A tryptophan lay on the helical face of our target, a serine kinase, amid a run of small alanines with charged residues at either edge. Beside these helices trailed a loop, and together they formed the site for an antibody Fv.

The target sequence: MDRAELRLHLERLDAAVPALRASSPDRRHFWQAFANMAAAIESKAMTSEDAQFVGRRAEEILSWHGLESTDQSI

The starting antibody: VH: EVQLVESGGGLVQPDGSLRLSCAVSGYSSGSWTRWNWIRQTPGKGLEWVASVITKRLRNYNPSVKGRITISRDGSKNTFYLQMNSLRAEDTAVYYCAKQKNDDSLNWLDVWGQGTLVTVSS VL: DIQLTQSPSSLSASVGDRVTITCRASKSISSILGNTLNWYQQKPGRAPKLLIYAASNLESGVPSRFSGSGSGTHFTLTISSLQPEDFATYYCQQNGLYPLTFGQGTKVEIK

A model of the two together, with the target as the first chain:
């Protein structure tokens, strides 16, 4: 998957955040669902640079939705 | 080919500490990959211990709350389980396992060989 | 916590037999990502090996004699014609709700 295709999948992830929030029973389950989707996109990058781009964009998506993560334990 | 290798097991005294390592090869993990520790005893079978998604979210089984910490080094290729205040019930074979990064599904597709932790009574 | 109870705990069977193992969940397994229940095979001294994911999907490289079915609280693993290499312990595992939990296992032995 080239960078243009990765961006398209990241746009879909961004659009999915409200639905993931609404369908998740708590914050832990939301983080699991989001992380799984982000990891799936990241795994399709052809270069390490593109994988890092996906990783950073997924972080930005969370920030755009006010969901910026910190180190968390349960 | 993805391989996980656990190390750091051995004999430890009650109330002691031990650090397990999981070395990853054949896989360039991204910042969103989830890593797990699973333990197994003859009496309790398989038990999930902890997960980490990079440096962001750490989940622990309530059975180990406050005594166990999962972490990784900055390279993404080694994960750790720090075990403190060890008890006899922590005696088990400890496996590290990778969650499959496909179709947003949550299953453990690659496991290490396991490392034995024995807490003497 | 979601408790998984497997039935039977052990069984004896002959090569060629059809084997069915059940896994019952203490409450319906909810899915945020469509995942509900997985099946693993474990041989002595070895790590578990994934067989079936999301109740009914066969993992790559697993023989087609293995199949899974079920939803909600009732799930089955079937081996249509048992082979010598299938004598092992089988575990179900749920990933719908934390903590992740495993069934107690079903040991399949030679008759």
């Amino acid at each position: 998957m080239d960078r243009a295709e990765l961006r398209l999948h990241l746009e879909r992830l961004d659009a999915a955040v409200p639905a993931l929030r609404a369908s998740s029973p708590d914050r832990r389950h939301f983080w699991q669902a989001f992380a799984n989707m982000a990891a799936a996109i990241e795994s399709k990058a052809m270069t390490s640079e593109d994988a890092q781009f996906v990783g950073r964009r997924a972080e930005e998506i969370l920030s755009w939705h006010g969901l910026e993560s910190t180190d968390q334990s349960i | 080919e993805v391989q996980l290798v656990e190390s750091g097991g051995g004999l430890v005294q009650p109330d002691g500490s031990l650090r397990l390592s999981c070395a990853v090869s054949g896989y360039s993990s991204g910042s969103w990959t989830r890593w797990n520790w699973i333990r197994q005893t003859p009496g309790k079978g398989l038990e999930w211990v902890a997960s980490v998604i990079t440096k962001r979210l750490r989940n622990y089984n309530p059975s180990v709350k406050g005594r166990i910490t999962i972490s990784r080094d900055g390279s993404k290729n080694t994960f750790y389980l720090q075990m403190n205040s060890l008890r006899a019930e922590d005696t088990a074979v400890y496996y590290c396992a990778k969650q499959k990064n496909d179709d947003s599904l949550n299953w453990l597709d690659v496991w290490g060989q396991g490392t034995l932790v024995t807490v003497s009574s | 916590d979601i408790q998984l109870t497997q039935s039977p705990s052990s069984l004896s069977a002959s090569v060629g037999d059809r084997v069915t193992i059940t896994c019952r969940a203490s409450k319906s397994i909810s899915s945020i990502l469509g995942n509900t229940l997985n099946w693993y095979q474990q041989k002595p001294g070895r790590a578990p090996k994934l067989l079936i994911y999301a109740a009914s999907n066969l993992e790559s490289g697993v023989p087609s004699r293995f199949s899974g079915s079920g939803s909600g609280t009732h799930f089955t693993l079937t081996i249509s014609s048992l082979q010598p290499e299938d004598f092992a312990t089988y575990y179900c595992q749920q990933n719908g709700l934390y903590p992740l939990t495993f069934g107690q296992g079903t040991k399949v032995e030679i008759k």

Residues are numbered sequentially along each chain, not by an antibody convention. Every structure and binding outcome here was predicted by a model, and none was measured.

At the start, heavy Trp32 lay against that tryptophan, target Trp31, and its helical neighbours, while heavy Ser31 hydrogen-bonded to target Glu42. CDR-H2 ran alongside the target's loop, CDR-H3 reached target Asn36, and CDR-L3 met target Arg28, His29 and Gln32. Each variant was built on the best design so far, the template, and compared with it.

## Heavy position 55

Heavy K55G made little difference to predicted binding. The lysine in CDR-H2 had only grazed target Asp71, and glycine likewise brushed Thr70 and Asp71. With no steady salt bridge to lose, the side chain seemed dispensable. The template stayed as it was.

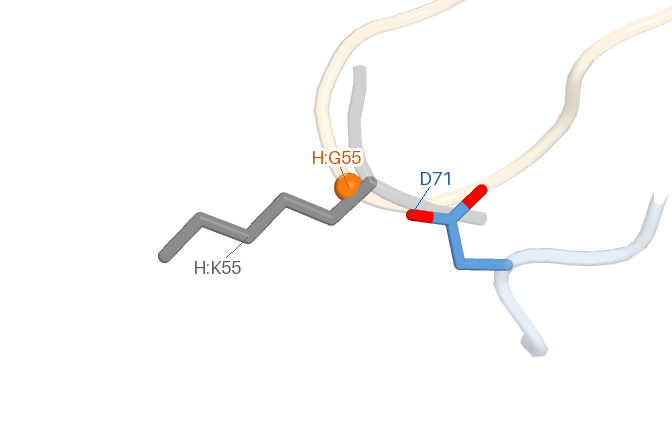
Heavy K55G near target Asp71, with the old side chain in gray, the new in orange and target residues in blue. These views use one predicted model apiece and draw its polar contacts as dashes; only those that persist from model to model count as bonds in the text.

## Heavy position 59

Heavy N59D was expected to enhance affinity. Asparagine had simply rested against target Arg28, whereas aspartate, nearly the same shape but negatively charged, formed a salt bridge with it. That pairing probably outweighed the loss of heavy Arg34's hydrogen bonds to target Gln32 and Asn36. This variant became the template.

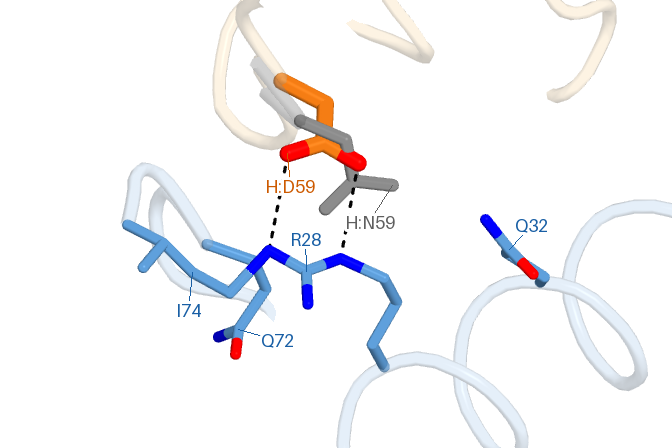
Heavy N59D with target Arg28, Gln32, Gln72 and Ile74.

## Across the heavy loops

Heavy R34K/D59T/N101D came out behind in the prediction and was dropped. Heavy Lys34 hydrogen-bonded to target Gln32, and heavy Asp101 made a backbone hydrogen bond to target Ser43. Heavy Thr59, however, touched target Arg28 and Ile74 without a salt bridge. Losing that charge pair was a plausible cause, though the substitutions were not separated.

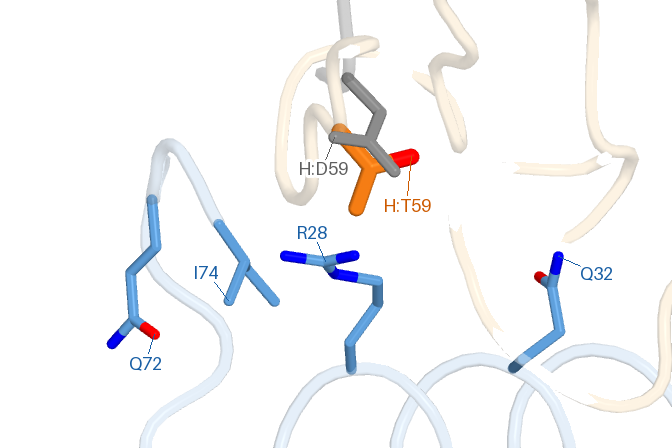
Heavy D59T with target Arg28, Gln32, Gln72 and Ile74.

## Light position 30

With light S30N, predicted affinity held level. Neither serine nor asparagine at this CDR-L1 position kept steady contact with the target, so exchanging one small polar group for another apparently mattered little. The template kept its serine.

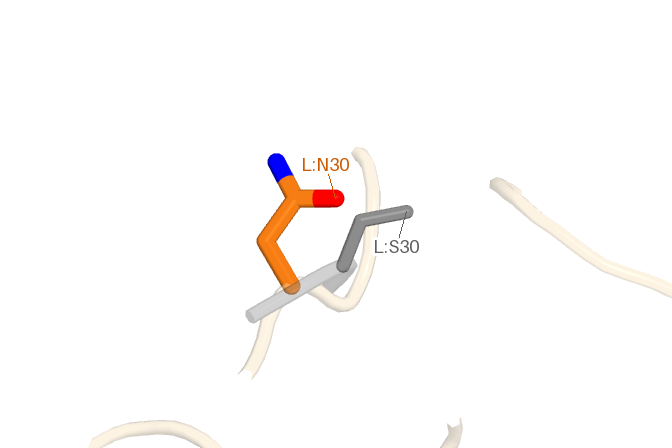
Light S30N, with no target residue close enough to be drawn.

## Heavy position 32

Heavy W32V was far less likely to bind, by the model, and was discarded. The tryptophan had spread across target Phe34, Ala35, Ala38, Ala39, Ala58 and Leu62, and hydrogen-bonded to the backbone of target Gly55. With valine, no reliable complex emerged. Small target residues presumably left a hollow that a broad indole ring could fill and valine could not.

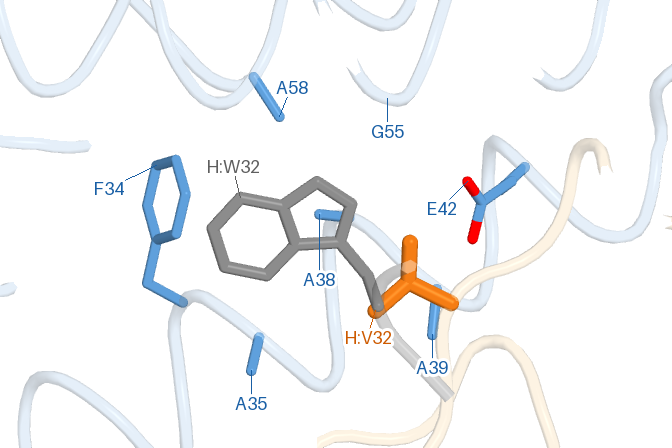
Heavy W32V laid onto the earlier design's pose, with target Phe34, Ala35, Ala38, Ala39, Glu42, Gly55 and Ala58.

## CDR-H1, CDR-H3 and CDR-L3

Heavy R34H/S104D with light L97G was predicted to bind worse. Heavy His34 only skimmed target Ala35 and Asn36, heavy Asp104 skimmed target Met37, and light Gly97 lost the leucine's faint contact with target His29. Heavy Asp102 even gained a salt bridge to target Lys44. These contacts did not explain the decline, and the template stood.

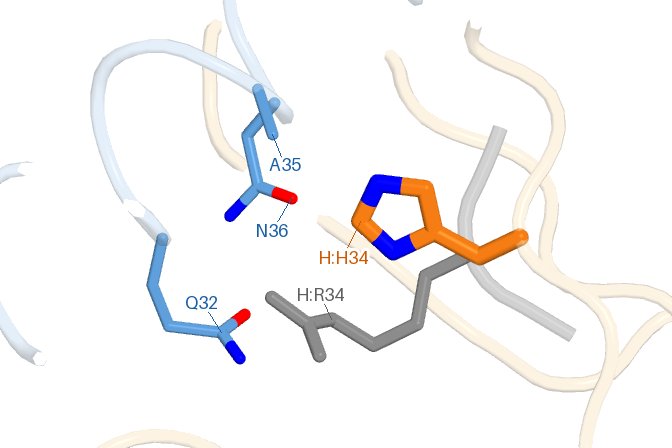
Heavy R34H with target Gln32, Ala35 and Asn36.

## Heavy positions 32, 34 and 60

Heavy W32G/R34E/Y60R was expected to reduce affinity sharply, and the model could not place it with confidence. In the template, heavy Arg34 and Tyr60 had made only marginal contact, with target Gln32 and Ser73 respectively. Given the valine result, removing the tryptophan was the likeliest cause, although the other changes may have contributed. Nothing was kept.

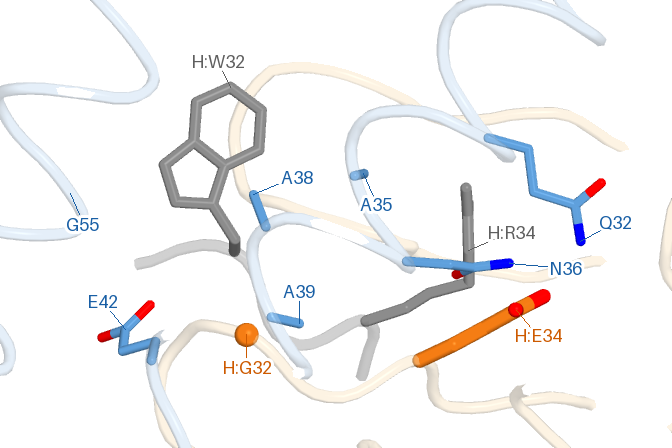
Heavy W32G/R34E with target Gln32, Ala35, Asn36, Ala38, Ala39, Glu42 and Gly55.

## Heavy positions 30, 57 and 103

Heavy G30L/L57F/D103V finished about even with the template in the prediction. Heavy Leu57 had leaned on target Trp31, and phenylalanine leaned on target Gln72 instead. Heavy position 30 still just brushed target Glu42, and position 103 stayed clear. Greater hydrophobicity seemingly traded one contact for another, and the variant was set aside.

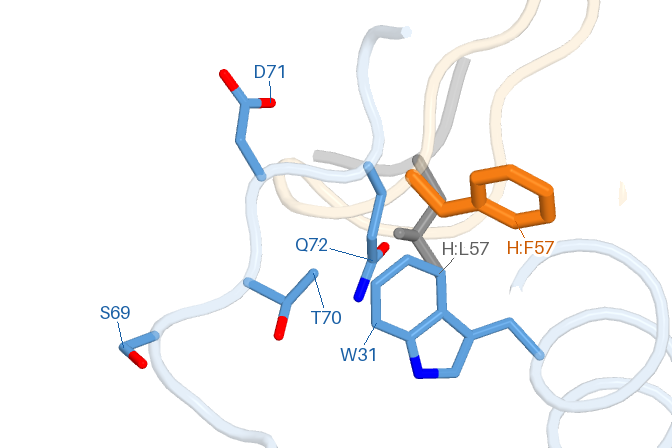
Heavy L57F with target Trp31, Ser69, Thr70, Asp71 and Gln72.

## CDR-H2 and the light loops

Heavy K55G with light S30N/P99Q came out ahead in the prediction. None of these positions held steady contact with the target, before or after. Elsewhere, heavy Asp59 gained a hydrogen bond to target Gln32, and heavy Asn101 settled against target Ala39 and Ala40.

The effect therefore looked indirect. Replacing a rigid proline might have let CDR-L3 adjust, and the other two substitutions had been neutral alone, but P99Q was never tested by itself. All three entered the template.

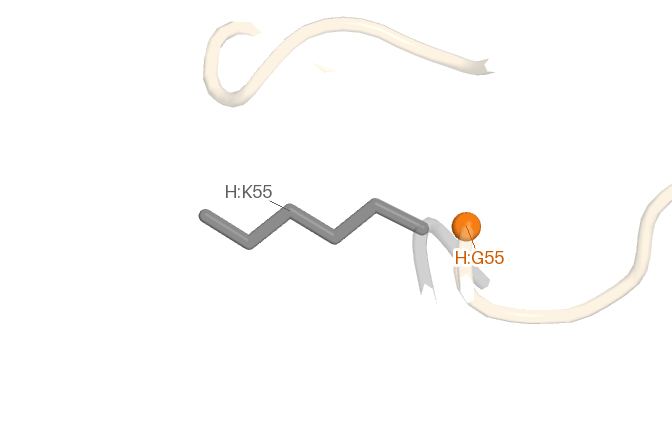
Heavy K55G, with no target residue near enough to appear.

## Light position 36

Light T36Y was expected to hurt binding and was not retained. Neither residue engaged the target steadily, but heavy Asn101 lost its contact with target Ala40. The bulky ring may have nudged CDR-H3, though the contacts left the cause open.

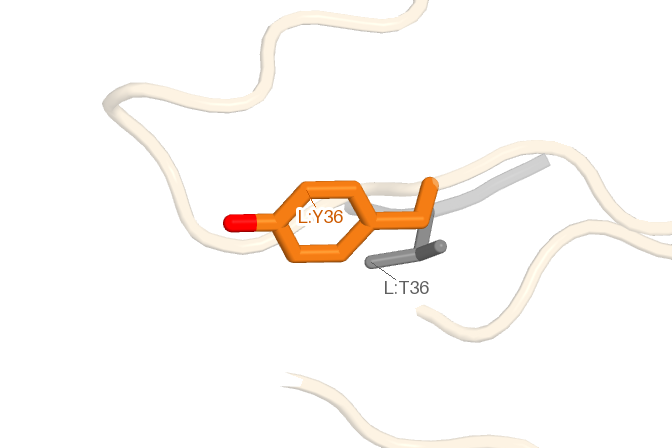
Light T36Y, with the old binder laid onto the new pose and no target residue within drawing range.

## Heavy position 102

Heavy D102Y left predicted binding essentially unchanged. The aspartate's salt bridge to target Lys44 gave way to glancing contacts between tyrosine and target Ala40 and Lys44. Evidently this bridge was worth little, perhaps because water competes well for charges at an interface's edge. The template kept aspartate.

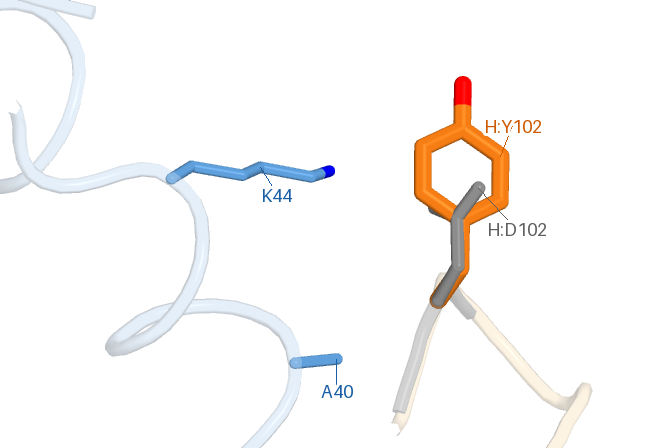
Heavy D102Y with target Ala40 and Lys44.

## Heavy positions 33, 53 and 102

Heavy T33I/I53P/D102V fell far behind in the prediction and was rejected. Heavy Ile33 pressed on target Ala39, which threonine had only grazed. Heavy Pro53 gave up the isoleucine's contact with target Ala35, and heavy Val102 lost the bridge to target Lys44. Since that bridge had seemed expendable, suspicion fell on added bulk beside heavy Trp32 or on proline distorting CDR-H2, but neither was isolated.

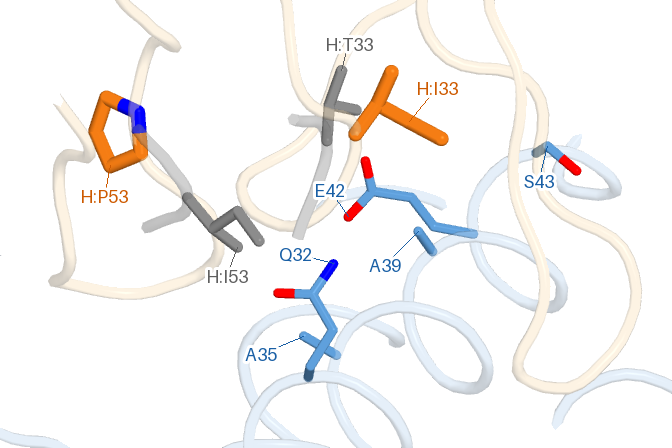
Heavy T33I/I53P with target Gln32, Ala35, Ala39, Glu42 and Ser43.

## CDR-H2, CDR-H3 and CDR-L3

By the model, heavy I53L/D102N with light Y98K was less likely to bind. Heavy Leu53 reached target Trp31 as well as Ala35, while heavy Asn102 lost the bridge to target Lys44. Light Tyr98 had covered target Arg28, His29 and Gln32, but lysine retained only Arg28. Heavy Asp59 also lost its hydrogen bond to target Gln32. No single substitution could be blamed, and none was kept.

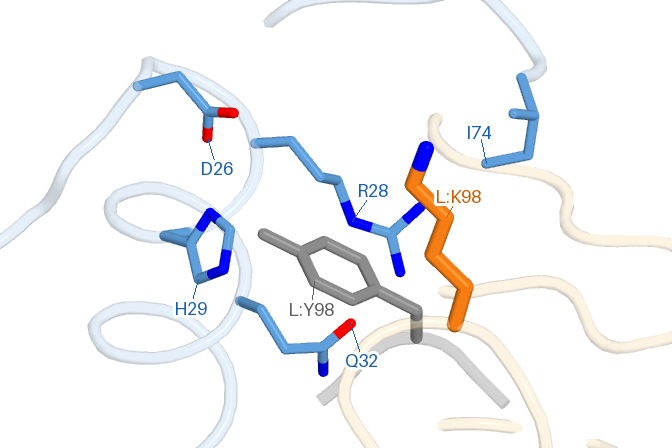
Light Y98K with target Asp26, Arg28, His29, Gln32 and Ile74.

## Arginine at light 98

Light Y98R was predicted to bind about as well as the template, which stayed in place. Arginine lay against target Arg28 and His29, despite sharing Arg28's charge. Its flat guanidinium group may have stood in for the ring. Positive charge alone thus seemed a poor explanation for the preceding result.

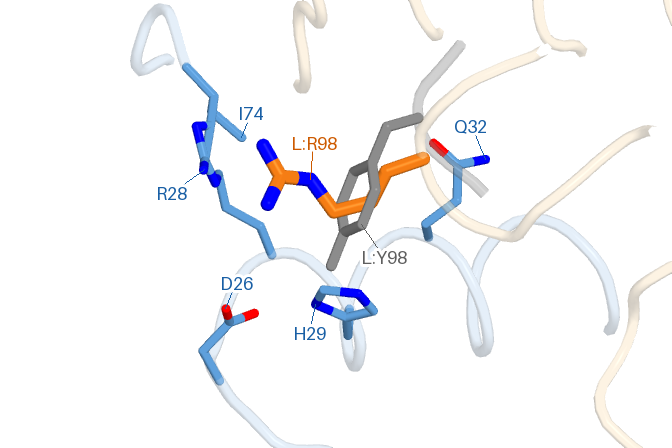
Light Y98R with target Asp26, Arg28, His29, Gln32 and Ile74.

## Phenylalanine at light 98

Light Y98F was expected neither to help nor to hurt. Phenylalanine preserved the tyrosine's contacts with target Arg28, His29 and Gln32, suggesting that the hydroxyl added little. Tyrosine remained in the template.

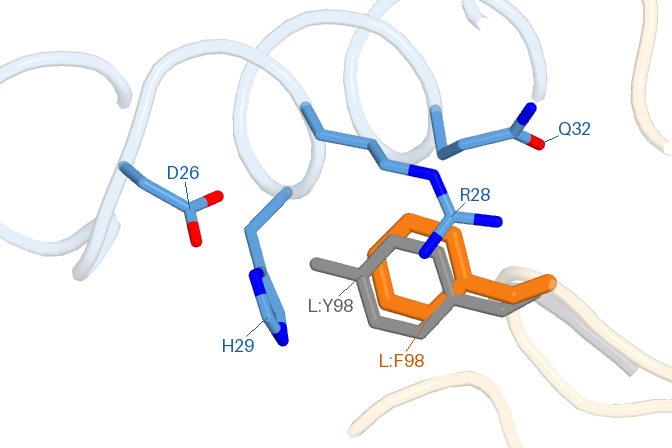
Light Y98F with target Asp26, Arg28, His29 and Gln32.

## Heavy position 33

Heavy T33K was predicted to bind much worse, yielding no dependable pose, and was abandoned. Threonine had made only slight contact with target Ala39 and Glu42, but it sat directly beside heavy Trp32. A long, charged side chain might have crowded the interface or disturbed the loop presenting that ring. A need for something compact would also fit the earlier isoleucine variant.

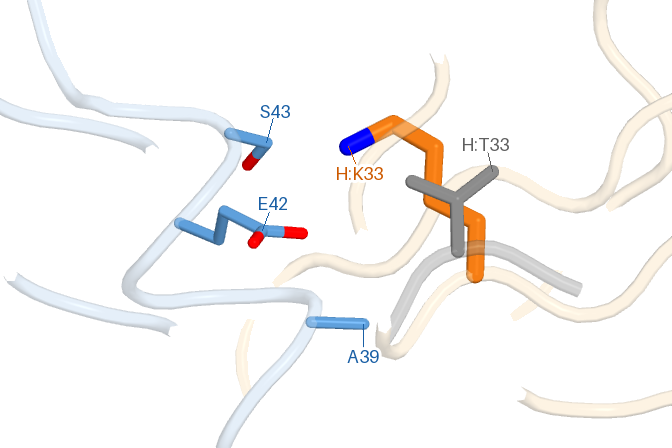
Heavy T33K with target Ala39, Glu42 and Ser43.

## Heavy position 54

Heavy T54V was more likely to bind, by the model, and became the template. Threonine had grazed target Glu59, and valine made no steady contact. Its neighbours shifted, however: heavy Gly55 formed a backbone-to-backbone hydrogen bond with target Asp71, heavy Arg56 lay against target Glu59, and heavy Leu57 met target Gln72. Swapping a hydroxyl for a methyl probably reseated CDR-H2, even though contacts with target Ala35 and Gln32 were lost elsewhere.

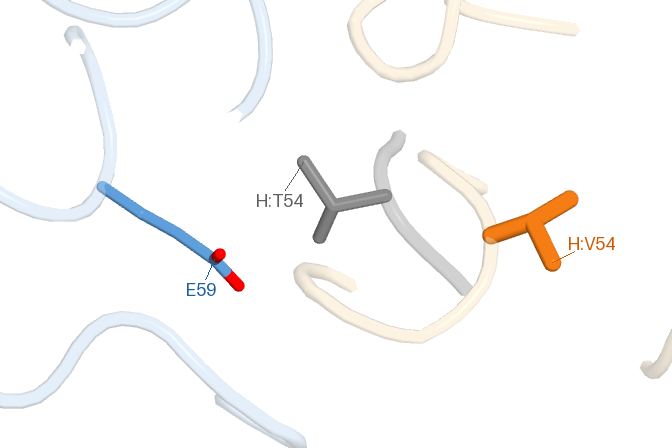
Heavy T54V beside target Glu59.

## Heavy 31 and 103, light 97

Heavy S31T/D103Y with light L97T was expected to reduce affinity, so the template stood. Heavy Thr31 kept the serine's hydrogen bonds to target Glu42, and light Thr97 kept the leucine's contacts with target His29 and Ala33. Heavy Tyr103 merely brushed target His9, Asn36 and Ala40. The contacts offered no clear reason for the loss.

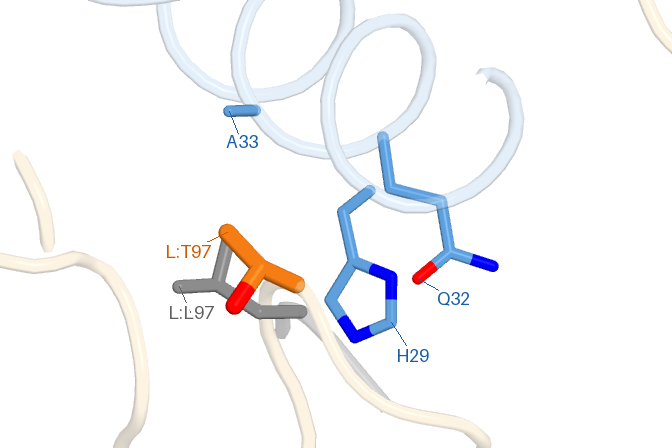
Light L97T with target His29, Gln32 and Ala33.

The best design overall carried heavy T54V/K55G/N59D and light S30N/P99Q. It was predicted to bind far better than the starting antibody, with a confidently modelled interface in which light Gln99 now touched target Arg28.

Its sequence: VH: EVQLVESGGGLVQPDGSLRLSCAVSGYSSGSWTRWNWIRQTPGKGLEWVASVIVGRLRDYNPSVKGRITISRDGSKNTFYLQMNSLRAEDTAVYYCAKQKNDDSLNWLDVWGQGTLVTVSS VL: DIQLTQSPSSLSASVGDRVTITCRASKSINSILGNTLNWYQQKPGRAPKLLIYAASNLESGVPSRFSGSGSGTHFTLTISSLQPEDFATYYCQQNGLYQLTFGQGTKVEIK

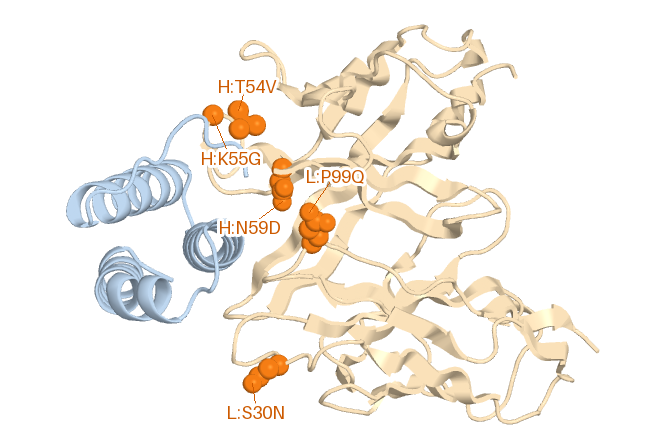
The final complex, with the target in pale blue, the binder in pale orange and side chains that differ from the start as orange spheres.

So what did this target want? Above all, the predictions favored tryptophan at heavy 32, covering the alanine-rich helical surface and hydrogen-bonding to the backbone of target Gly55. Beside it they retained serine at heavy 31, bonded to target Glu42, and a compact threonine at heavy 33. They favored aspartate at heavy 59, facing target Arg28 and Gln32, and valine at heavy 54, in a CDR-H2 whose backbone paired with target Asp71, Gln72 and Ile74. Heavy Arg56 bridged to target Glu59 and heavy Gln99 bonded to target Asn36, though neither was varied.

The edges were more forgiving, with light 98 accepting tyrosine, phenylalanine or arginine, and heavy 102 tolerating tyrosine in place of its salt-bridging aspartate. The predictions argued against tyrosine at light 36, against lysine at heavy 33, and against shrinking the tryptophan at heavy 32.